Interviewer: The target is cysteine dioxygenase from Actinomycetes, with this sequence: MSPSVRVDLAEIVRDIAADVSRWRPLVRFDETERWYTRLAVADDYEVWLLGWLPGQRTGIHDHGGSAGAFAVAQGQVREDTVDQPWSEDLPGQRVTLSRTHLSTGVTRRFDGRHVHEVVNDGPVPAVTVHAYTPALDSMSRYRLESGILALTTSERAGDDW

The starting minibinder is: VILPIPDYTPEQLRQIIRFYIRRYGYAARKSPDGLYFILDPNPELQERARRRRAEEGDRDDRF

Every structure and every gain, loss or tie discussed here is computed rather than measured.

The first candidate is D7N+F19R+Y20L+R22M. What do the original residues touch?

Designer: The binder's Asp7 backbone hydrogen-bonds to target Arg24, and its Phe19 rests against target Glu31, Leu53 and Pro54. Its Tyr20 hydrogen-bonds to the target's Pro123 backbone, and its Arg22 forms a salt bridge with Glu31. The predicted effect is strongly negative, and no reliable pose emerges. Putting charge on a largely nonpolar patch while removing two polar links may be responsible.

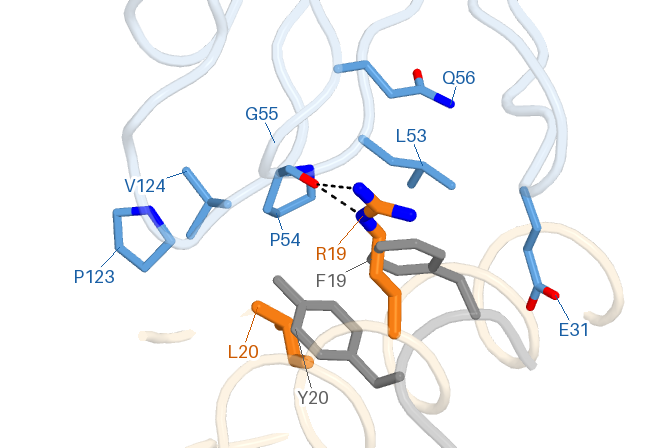
F19R and Y20L near target Glu31, Leu53, Pro54 and Pro123, with old side chains gray, new ones orange and target residues blue. Throughout, dashed lines are the polar contacts of just the one model drawn; a bond that most other predictions lack is treated as absent in the text.

Interviewer: What about V1A+F19D?

Designer: Binder Val1 only grazes target Pro123 and Val124, whereas Phe19 covers the target's Leu53 patch. The pair is computed to be very unfavorable, leaving the placement uncertain. Aspartate is the likelier culprit, offering little nonpolar surface and possibly repelling target Glu31.

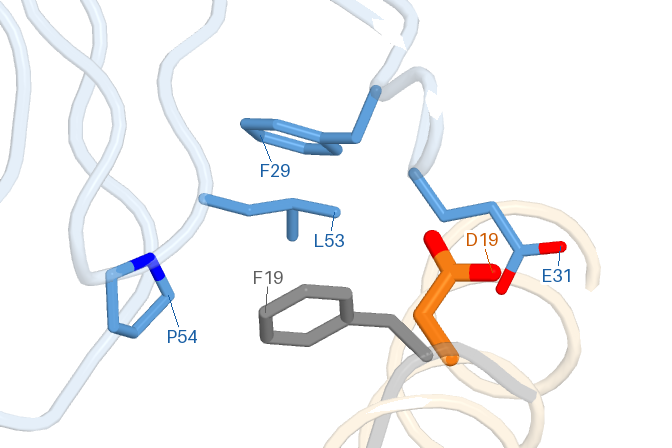
F19D beside target Phe29, Glu31, Leu53 and Pro54.

Interviewer: And D7F+Q12E+Y24F+R62E?

Designer: Binder Gln12 hydrogen-bonds to the backbone of target Arg24 and Val27 and leans on target Phe29. Asp7 bonds to Arg24, Tyr24 brushes target Pro54, and Arg62 has no lasting partner. The predicted effect is sharply negative, with no dependable complex. Glutamate cannot donate hydrogen bonds to backbone carbonyls as glutamine can, which may contribute.

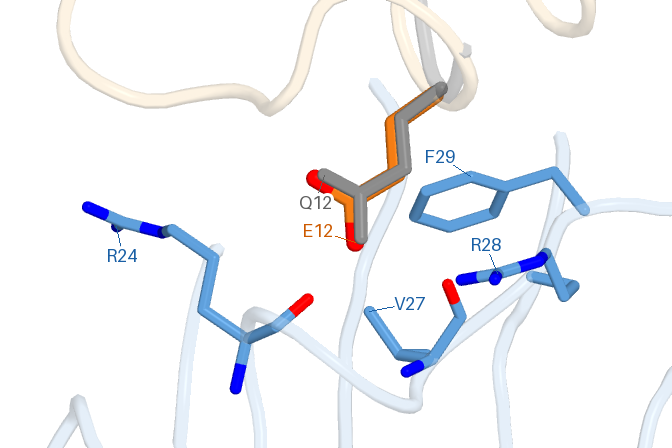
Q12E, overlaid on the earlier pose, with target Arg24, Val27 and Phe29.

Interviewer: How does D7E+Q12W+Y20L+R22K fare?

Designer: Binder Asp7 and Gln12 hold the target's Arg24 region, while Tyr20 and Arg22 reach target Pro123 and Glu31. This is computed to be highly unfavorable, and the binder finds no clear position. Tryptophan may be too bulky, and leucine lacks tyrosine's hydrogen-bonding hydroxyl.

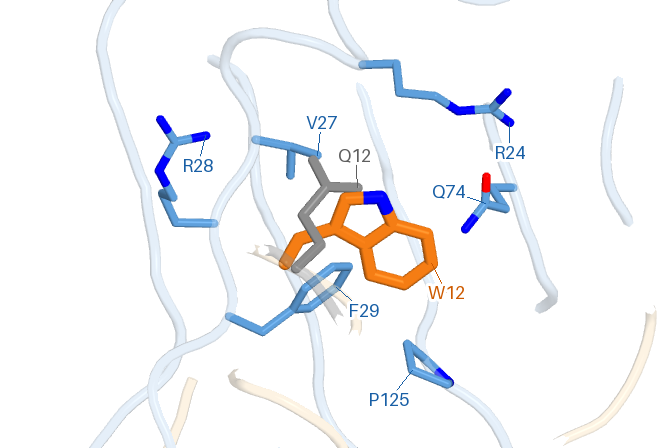
Q12W on the earlier pose, among target Arg24, Val27, Phe29 and Pro125.

Interviewer: What happens with L3I+I16M+F19I?

Designer: Binder Leu3 skims target Pro125, Ile16 sits against target Phe29 and Pro125, and Phe19 covers target Leu53. The predicted effect is heavily negative, without a trustworthy pose. All three stay hydrophobic, so shape is probably the difficulty.

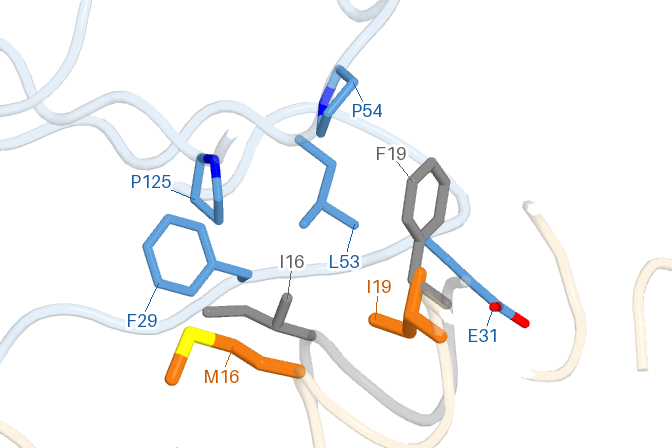
F19I and I16M facing target Phe29, Leu53, Pro54 and Pro125.

Interviewer: And I16V+F19I?

Designer: Again, binder Ile16 meets target Phe29 and Pro125, and Phe19 meets target Glu31, Leu53 and Pro54. This pair is computed to be favorable and becomes the running best. Val16 keeps Phe29, and Ile19 keeps Glu31 and Leu53. The binder's Leu3, Asp7 and Tyr20 gain packing against target Val124, Gln74 and Pro125 respectively, though its Gln12 and Gln15 lose some. Smaller side chains may let the helix resettle. Since the previous candidate also has F19I, its trouble likely involves I16M or L3I.

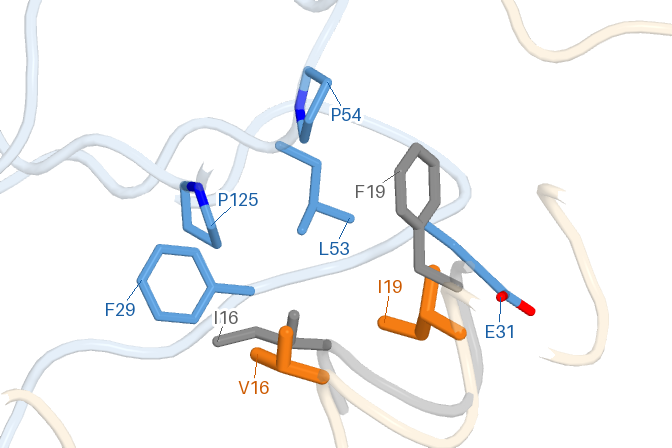
F19I and I16V facing target Phe29, Leu53, Pro54 and Pro125.

Interviewer: From there, what does L3S+R23Q+D61E do?

Designer: Binder Leu3 now lies against target Val124, Arg23 against target Glu31, and Asp61 just reaches target Arg57. A large negative effect is predicted, with no settled pose. Serine may be too small and polar to cover Val124, although it is not isolated here.

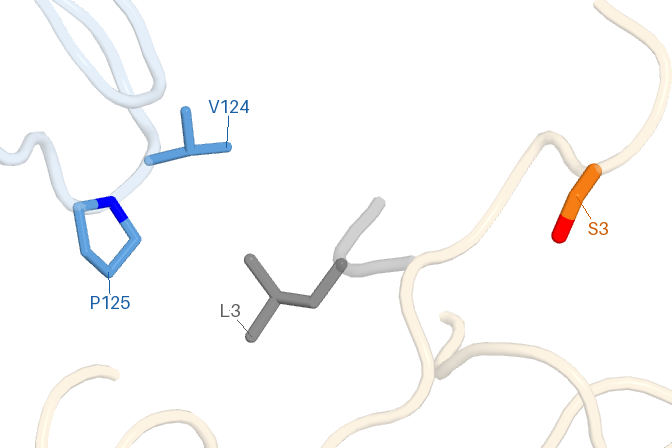
L3S on the earlier pose, near target Val124 and Pro125.

Interviewer: What of D7V+D61L?

Designer: Binder Asp7 bonds through its backbone to target Arg24 and touches target Gln74, while Asp61 is peripheral. The candidate is computed to be strongly unfavorable, and its placement is unreliable. Branched valine might distort the loop that presents that backbone.

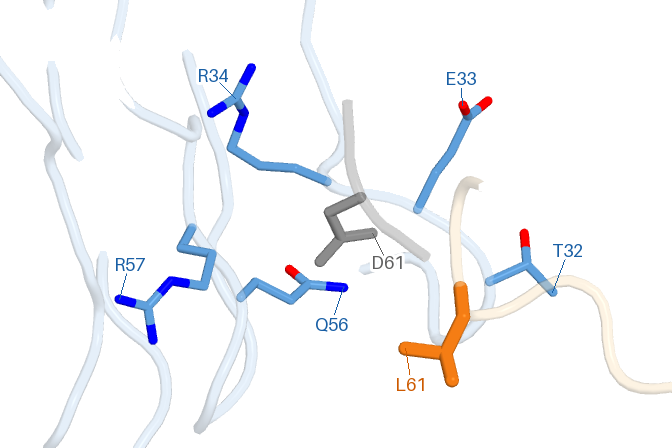
D61L on the earlier pose, near target Glu33, Arg34 and Arg57.

Interviewer: And P6R+N42D+D61R?

Designer: Binder Pro6 makes a backbone hydrogen bond to target Arg24, Asn42 has no regular contact, and Asp61 grazes target Arg57. The predicted effect is about neutral, so the running best stays. Arg6 keeps the bond, which seems not to require proline, and Arg61 finds no steady partner.

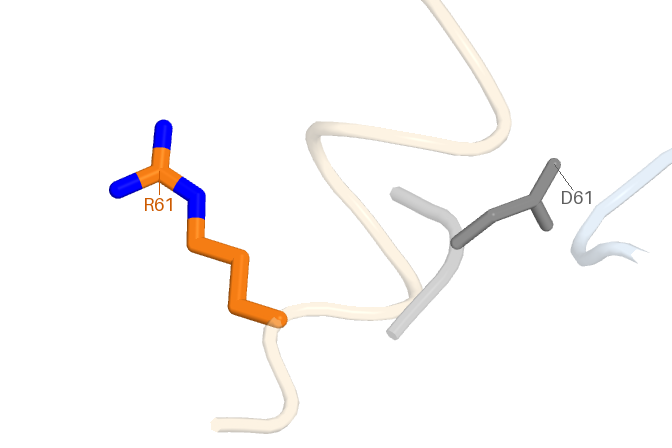
D61R, with the old binder overlaid on the new pose and no target residue close enough to draw.

Interviewer: How about Y20E+D60E+F63L?

Designer: Binder Tyr20 lies against target Pro54 and Pro125 and bonds to the target's Pro123 backbone. The other two make no consistent contact. The predicted effect is severely negative, with no credible pose. Glutamate probably replaces neither the ring's packing against prolines nor its hydroxyl donor.

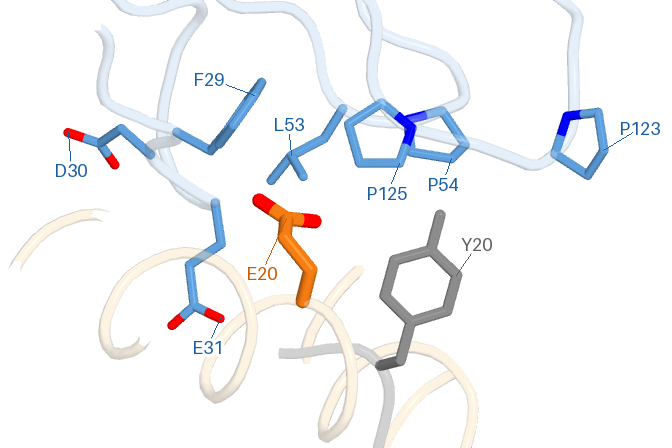
Y20E on the earlier pose, among target Pro54, Pro123 and Pro125.

Interviewer: What comes of L3E+Y8F+Q12E+Y20V?

Designer: Binder Leu3 touches target Val124, Tyr8 touches target Phe29 and Pro125, and Gln12 and Tyr20 bond to the target's backbone. The set is computed to be very unfavorable, leaving the complex unresolved. Lost packing and lost hydrogen-bond donors could both matter.

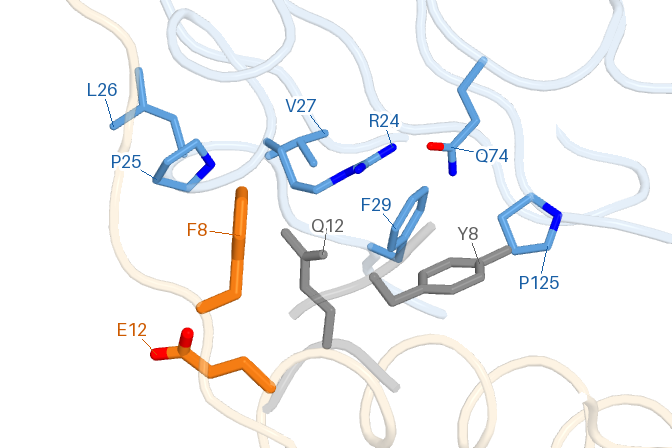
Y8F and Q12E on the earlier pose, with target Arg24, Val27, Phe29 and Pro125.

Interviewer: And Q12M+I19F+R48E?

Designer: Binder Gln12 bonds to the backbone of target Arg24 and Val27, Ile19 meets target Glu31 and Leu53, and Arg48 has no stable contact. The predicted effect is positive, making this the running best. Met12 trades the hydrogen bonds for packing on target Val27 and Phe29, and the restored Phe19 regains target Pro54. The binder's Asp7 swaps packing for a backbone bond with target Gln74, and its Thr9 and Glu11 reach target Arg24 and Arg28, while its Tyr8 and Tyr20 shed some packing. Flexible methionine and the larger ring plausibly cover the nonpolar surface better, but their contributions cannot be separated.

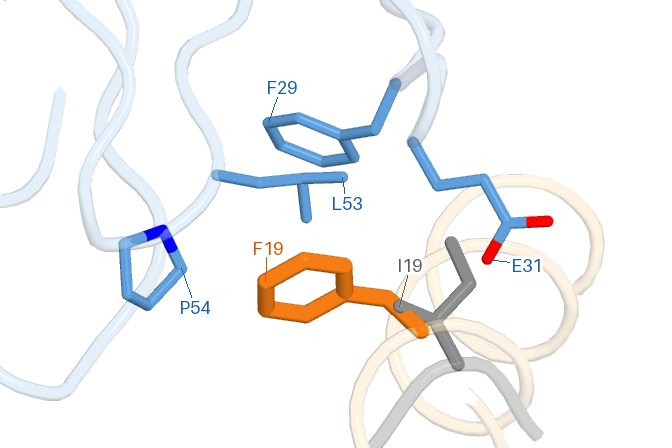
I19F beside target Phe29, Glu31, Leu53 and Pro54.

Interviewer: What does P6E+D40E+E56N do?

Designer: Of these binder residues, only Pro6 steadily engages the target, through its backbone bond to Arg24. The result is computed to be essentially unchanged, and nothing is carried forward. Glu6 preserves the bond, again suggesting a tolerant position.

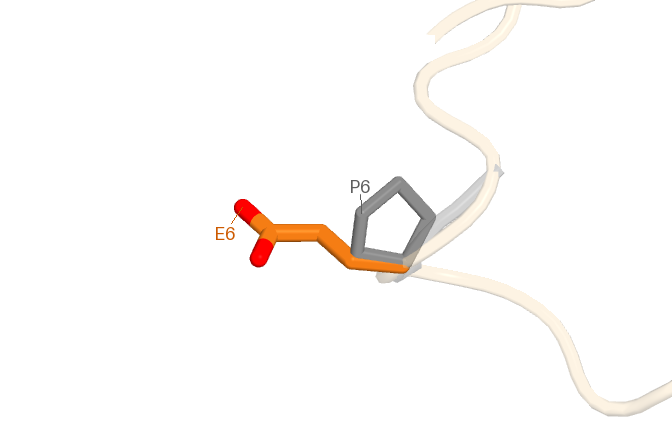
P6E, with no target residue near enough to show.

Interviewer: And Q15E+F19Y+D61R+R62Y?

Designer: Binder Gln15 rests on target Arg28 and Phe29 and bonds to the latter's backbone, while Phe19 covers its usual patch. In this pose, the binder's Asp61 and Arg62 backbones bond to target Arg141 and Arg34. The predicted effect is negative. Yet Glu15 adds a salt bridge to Arg28, Tyr19 bonds to the target's Pro54 backbone, and Arg61 pairs with target Glu33. Tyr62 only brushes Arg141. Losing the tail's backbone bonds, or stripping water from the new polar groups, may outweigh those additions.

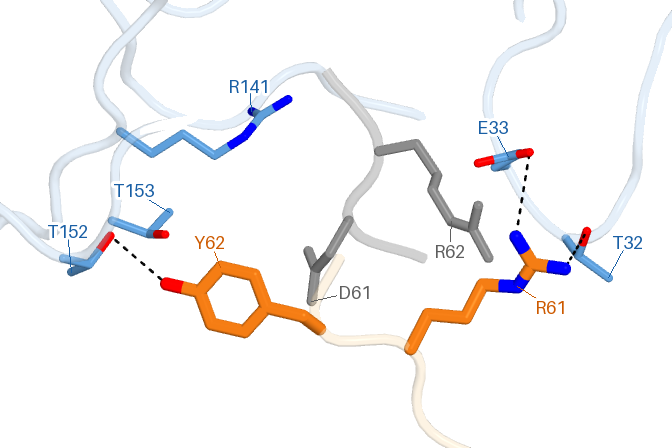
D61R and R62Y near target Glu33 and Arg141, with the old binder overlaid on the new pose.

Interviewer: How does P10E+F37I compare?

Designer: Neither binder Pro10, in the first helix, nor Phe37, in a strand, contacts the target persistently. The predicted effect is roughly neutral, and the running best stands. The replacements also lack partners, which may be why.

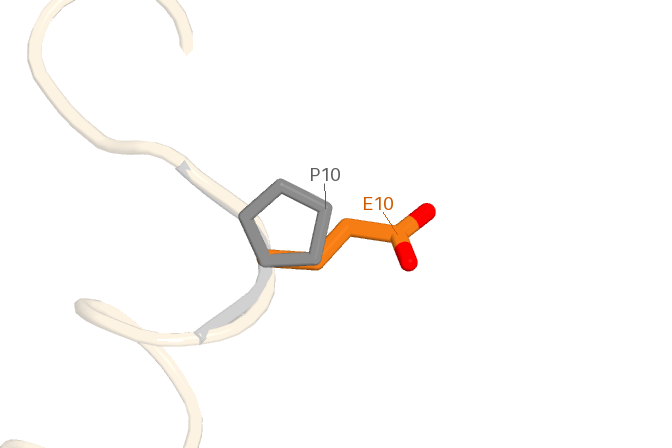
P10E, with no target residue within drawing range.

Interviewer: What about D7S+Y8F+E11G+Y20K?

Designer: Binder Asp7 bonds to target Arg24 and Gln74, Tyr8 meets target Pro125, Glu11 meets target Arg28, and Tyr20 spans target Pro54 and Pro123. This is computed to be deeply unfavorable, with no convincing pose. Glycine may loosen the helix, and lysine probably cannot stand in for the flat ring.

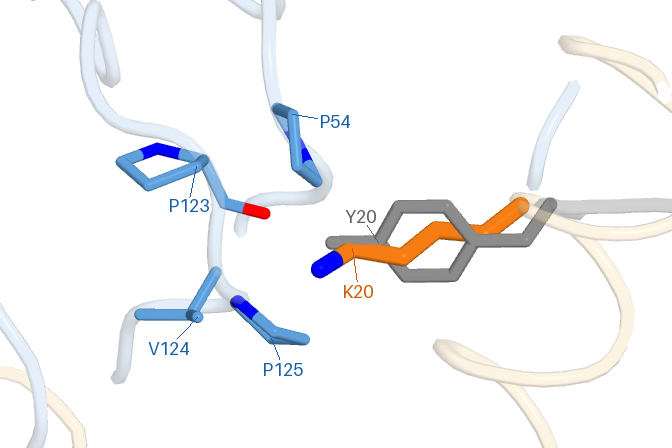
Y20K on the earlier pose, near target Pro54, Pro123 and Pro125.

Interviewer: And P6E+M12Q+V16I+R50A?

Designer: Binder Met12 lies on target Val27 and Phe29, and Val16 on target Phe29 and Pro125. Pro6 has its backbone bond, and Arg50 no steady partner. The combination is computed to be unfavorable. Gln12 recovers its hydrogen bonds, and Glu6 and Ile16 keep their predecessors' contacts, but the binder's Asp7, Thr9 and Glu11 lose target Gln74, Arg24 and Arg28 respectively. The two reversions may shift how the loop and helix sit.

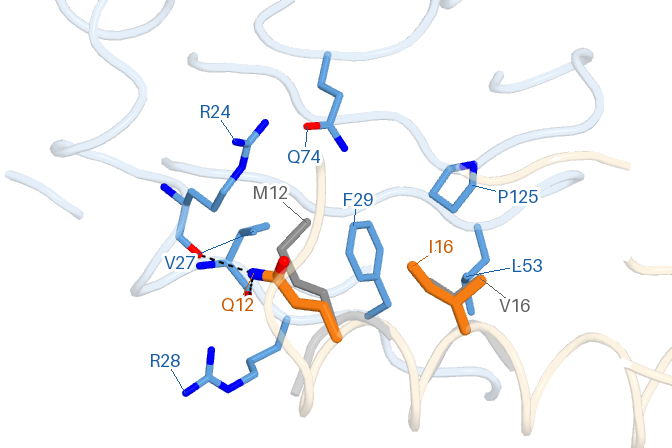
M12Q and V16I among target Arg24, Val27, Phe29 and Pro125.

Interviewer: What happens with P6E+A28P+F37I+E55A?

Designer: Binder Pro6 bonds to target Arg24, while Ala28 and Phe37, in strands, and Glu55, in the second helix, have no lasting target contact. The predicted effect is positive, and all four are kept. Glu6 retains the bond and the others gain no partner, so the contacts do not explain the improvement.

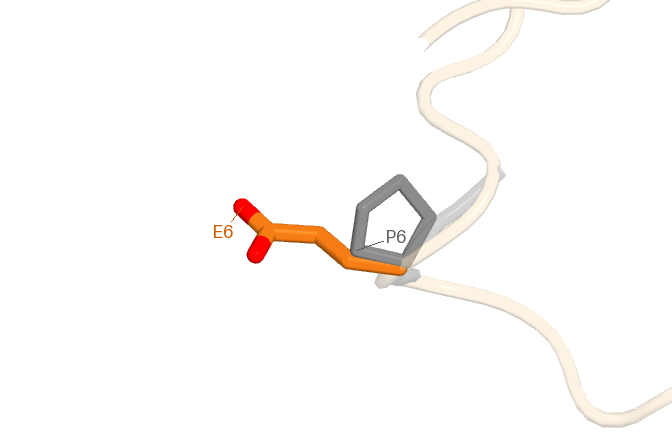
P6E, with no target residue close enough to appear.

Interviewer: Which design is best overall?

Designer: That last one, carrying P6E+Q12M+I16V+A28P+F37I+R48E+E55A, is computed to be far more favorable than the start and has a confidently predicted interface. Its sequence is: VILPIEDYTPEMLRQVIRFYIRRYGYAPRKSPDGLYIILDPNPELQEEARRRRAAEGDRDDRF

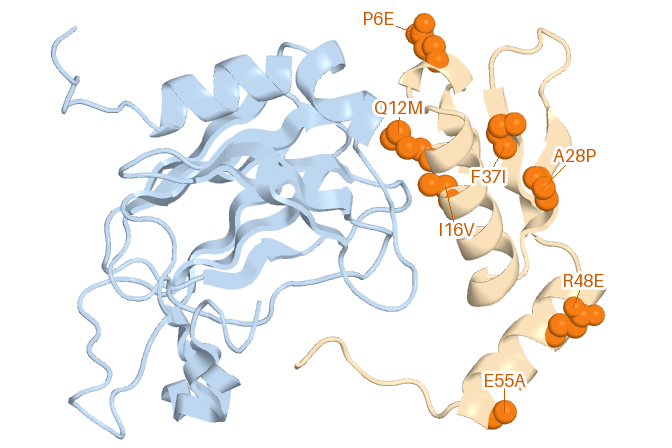
The whole final complex, with the target pale blue, the binder pale orange and side chains differing from the start as orange spheres.

Interviewer: What does this target want from a binder?

Designer: The predictions favor a helix laying nonpolar side chains across target Val27, Phe29, Leu53, Pro54 and Pro125. On the binder, that means flexible Met12, compact Val16 and aromatic Phe19, though isoleucine at 19 is tolerated alongside Val16. Binder Tyr20 and Gln15 supply hydrogen bonds to the target's backbone, and binder Arg18 and Arg22 offer positive charge to target Glu31. Ahead of the helix, the binder's Leu3 and Tyr8 cover target Val124 and Pro125, and its backbone at positions 6 and 7 holds target Arg24.

Position 6 accepts either charge, but the predictions argue against charge at 19, glutamate or tryptophan at 12, and polar residues at 3. Every candidate replacing binder Asp7 or Tyr20 is computed to be strongly unfavorable. Because all these replacements come in combinations, each warning remains an inference.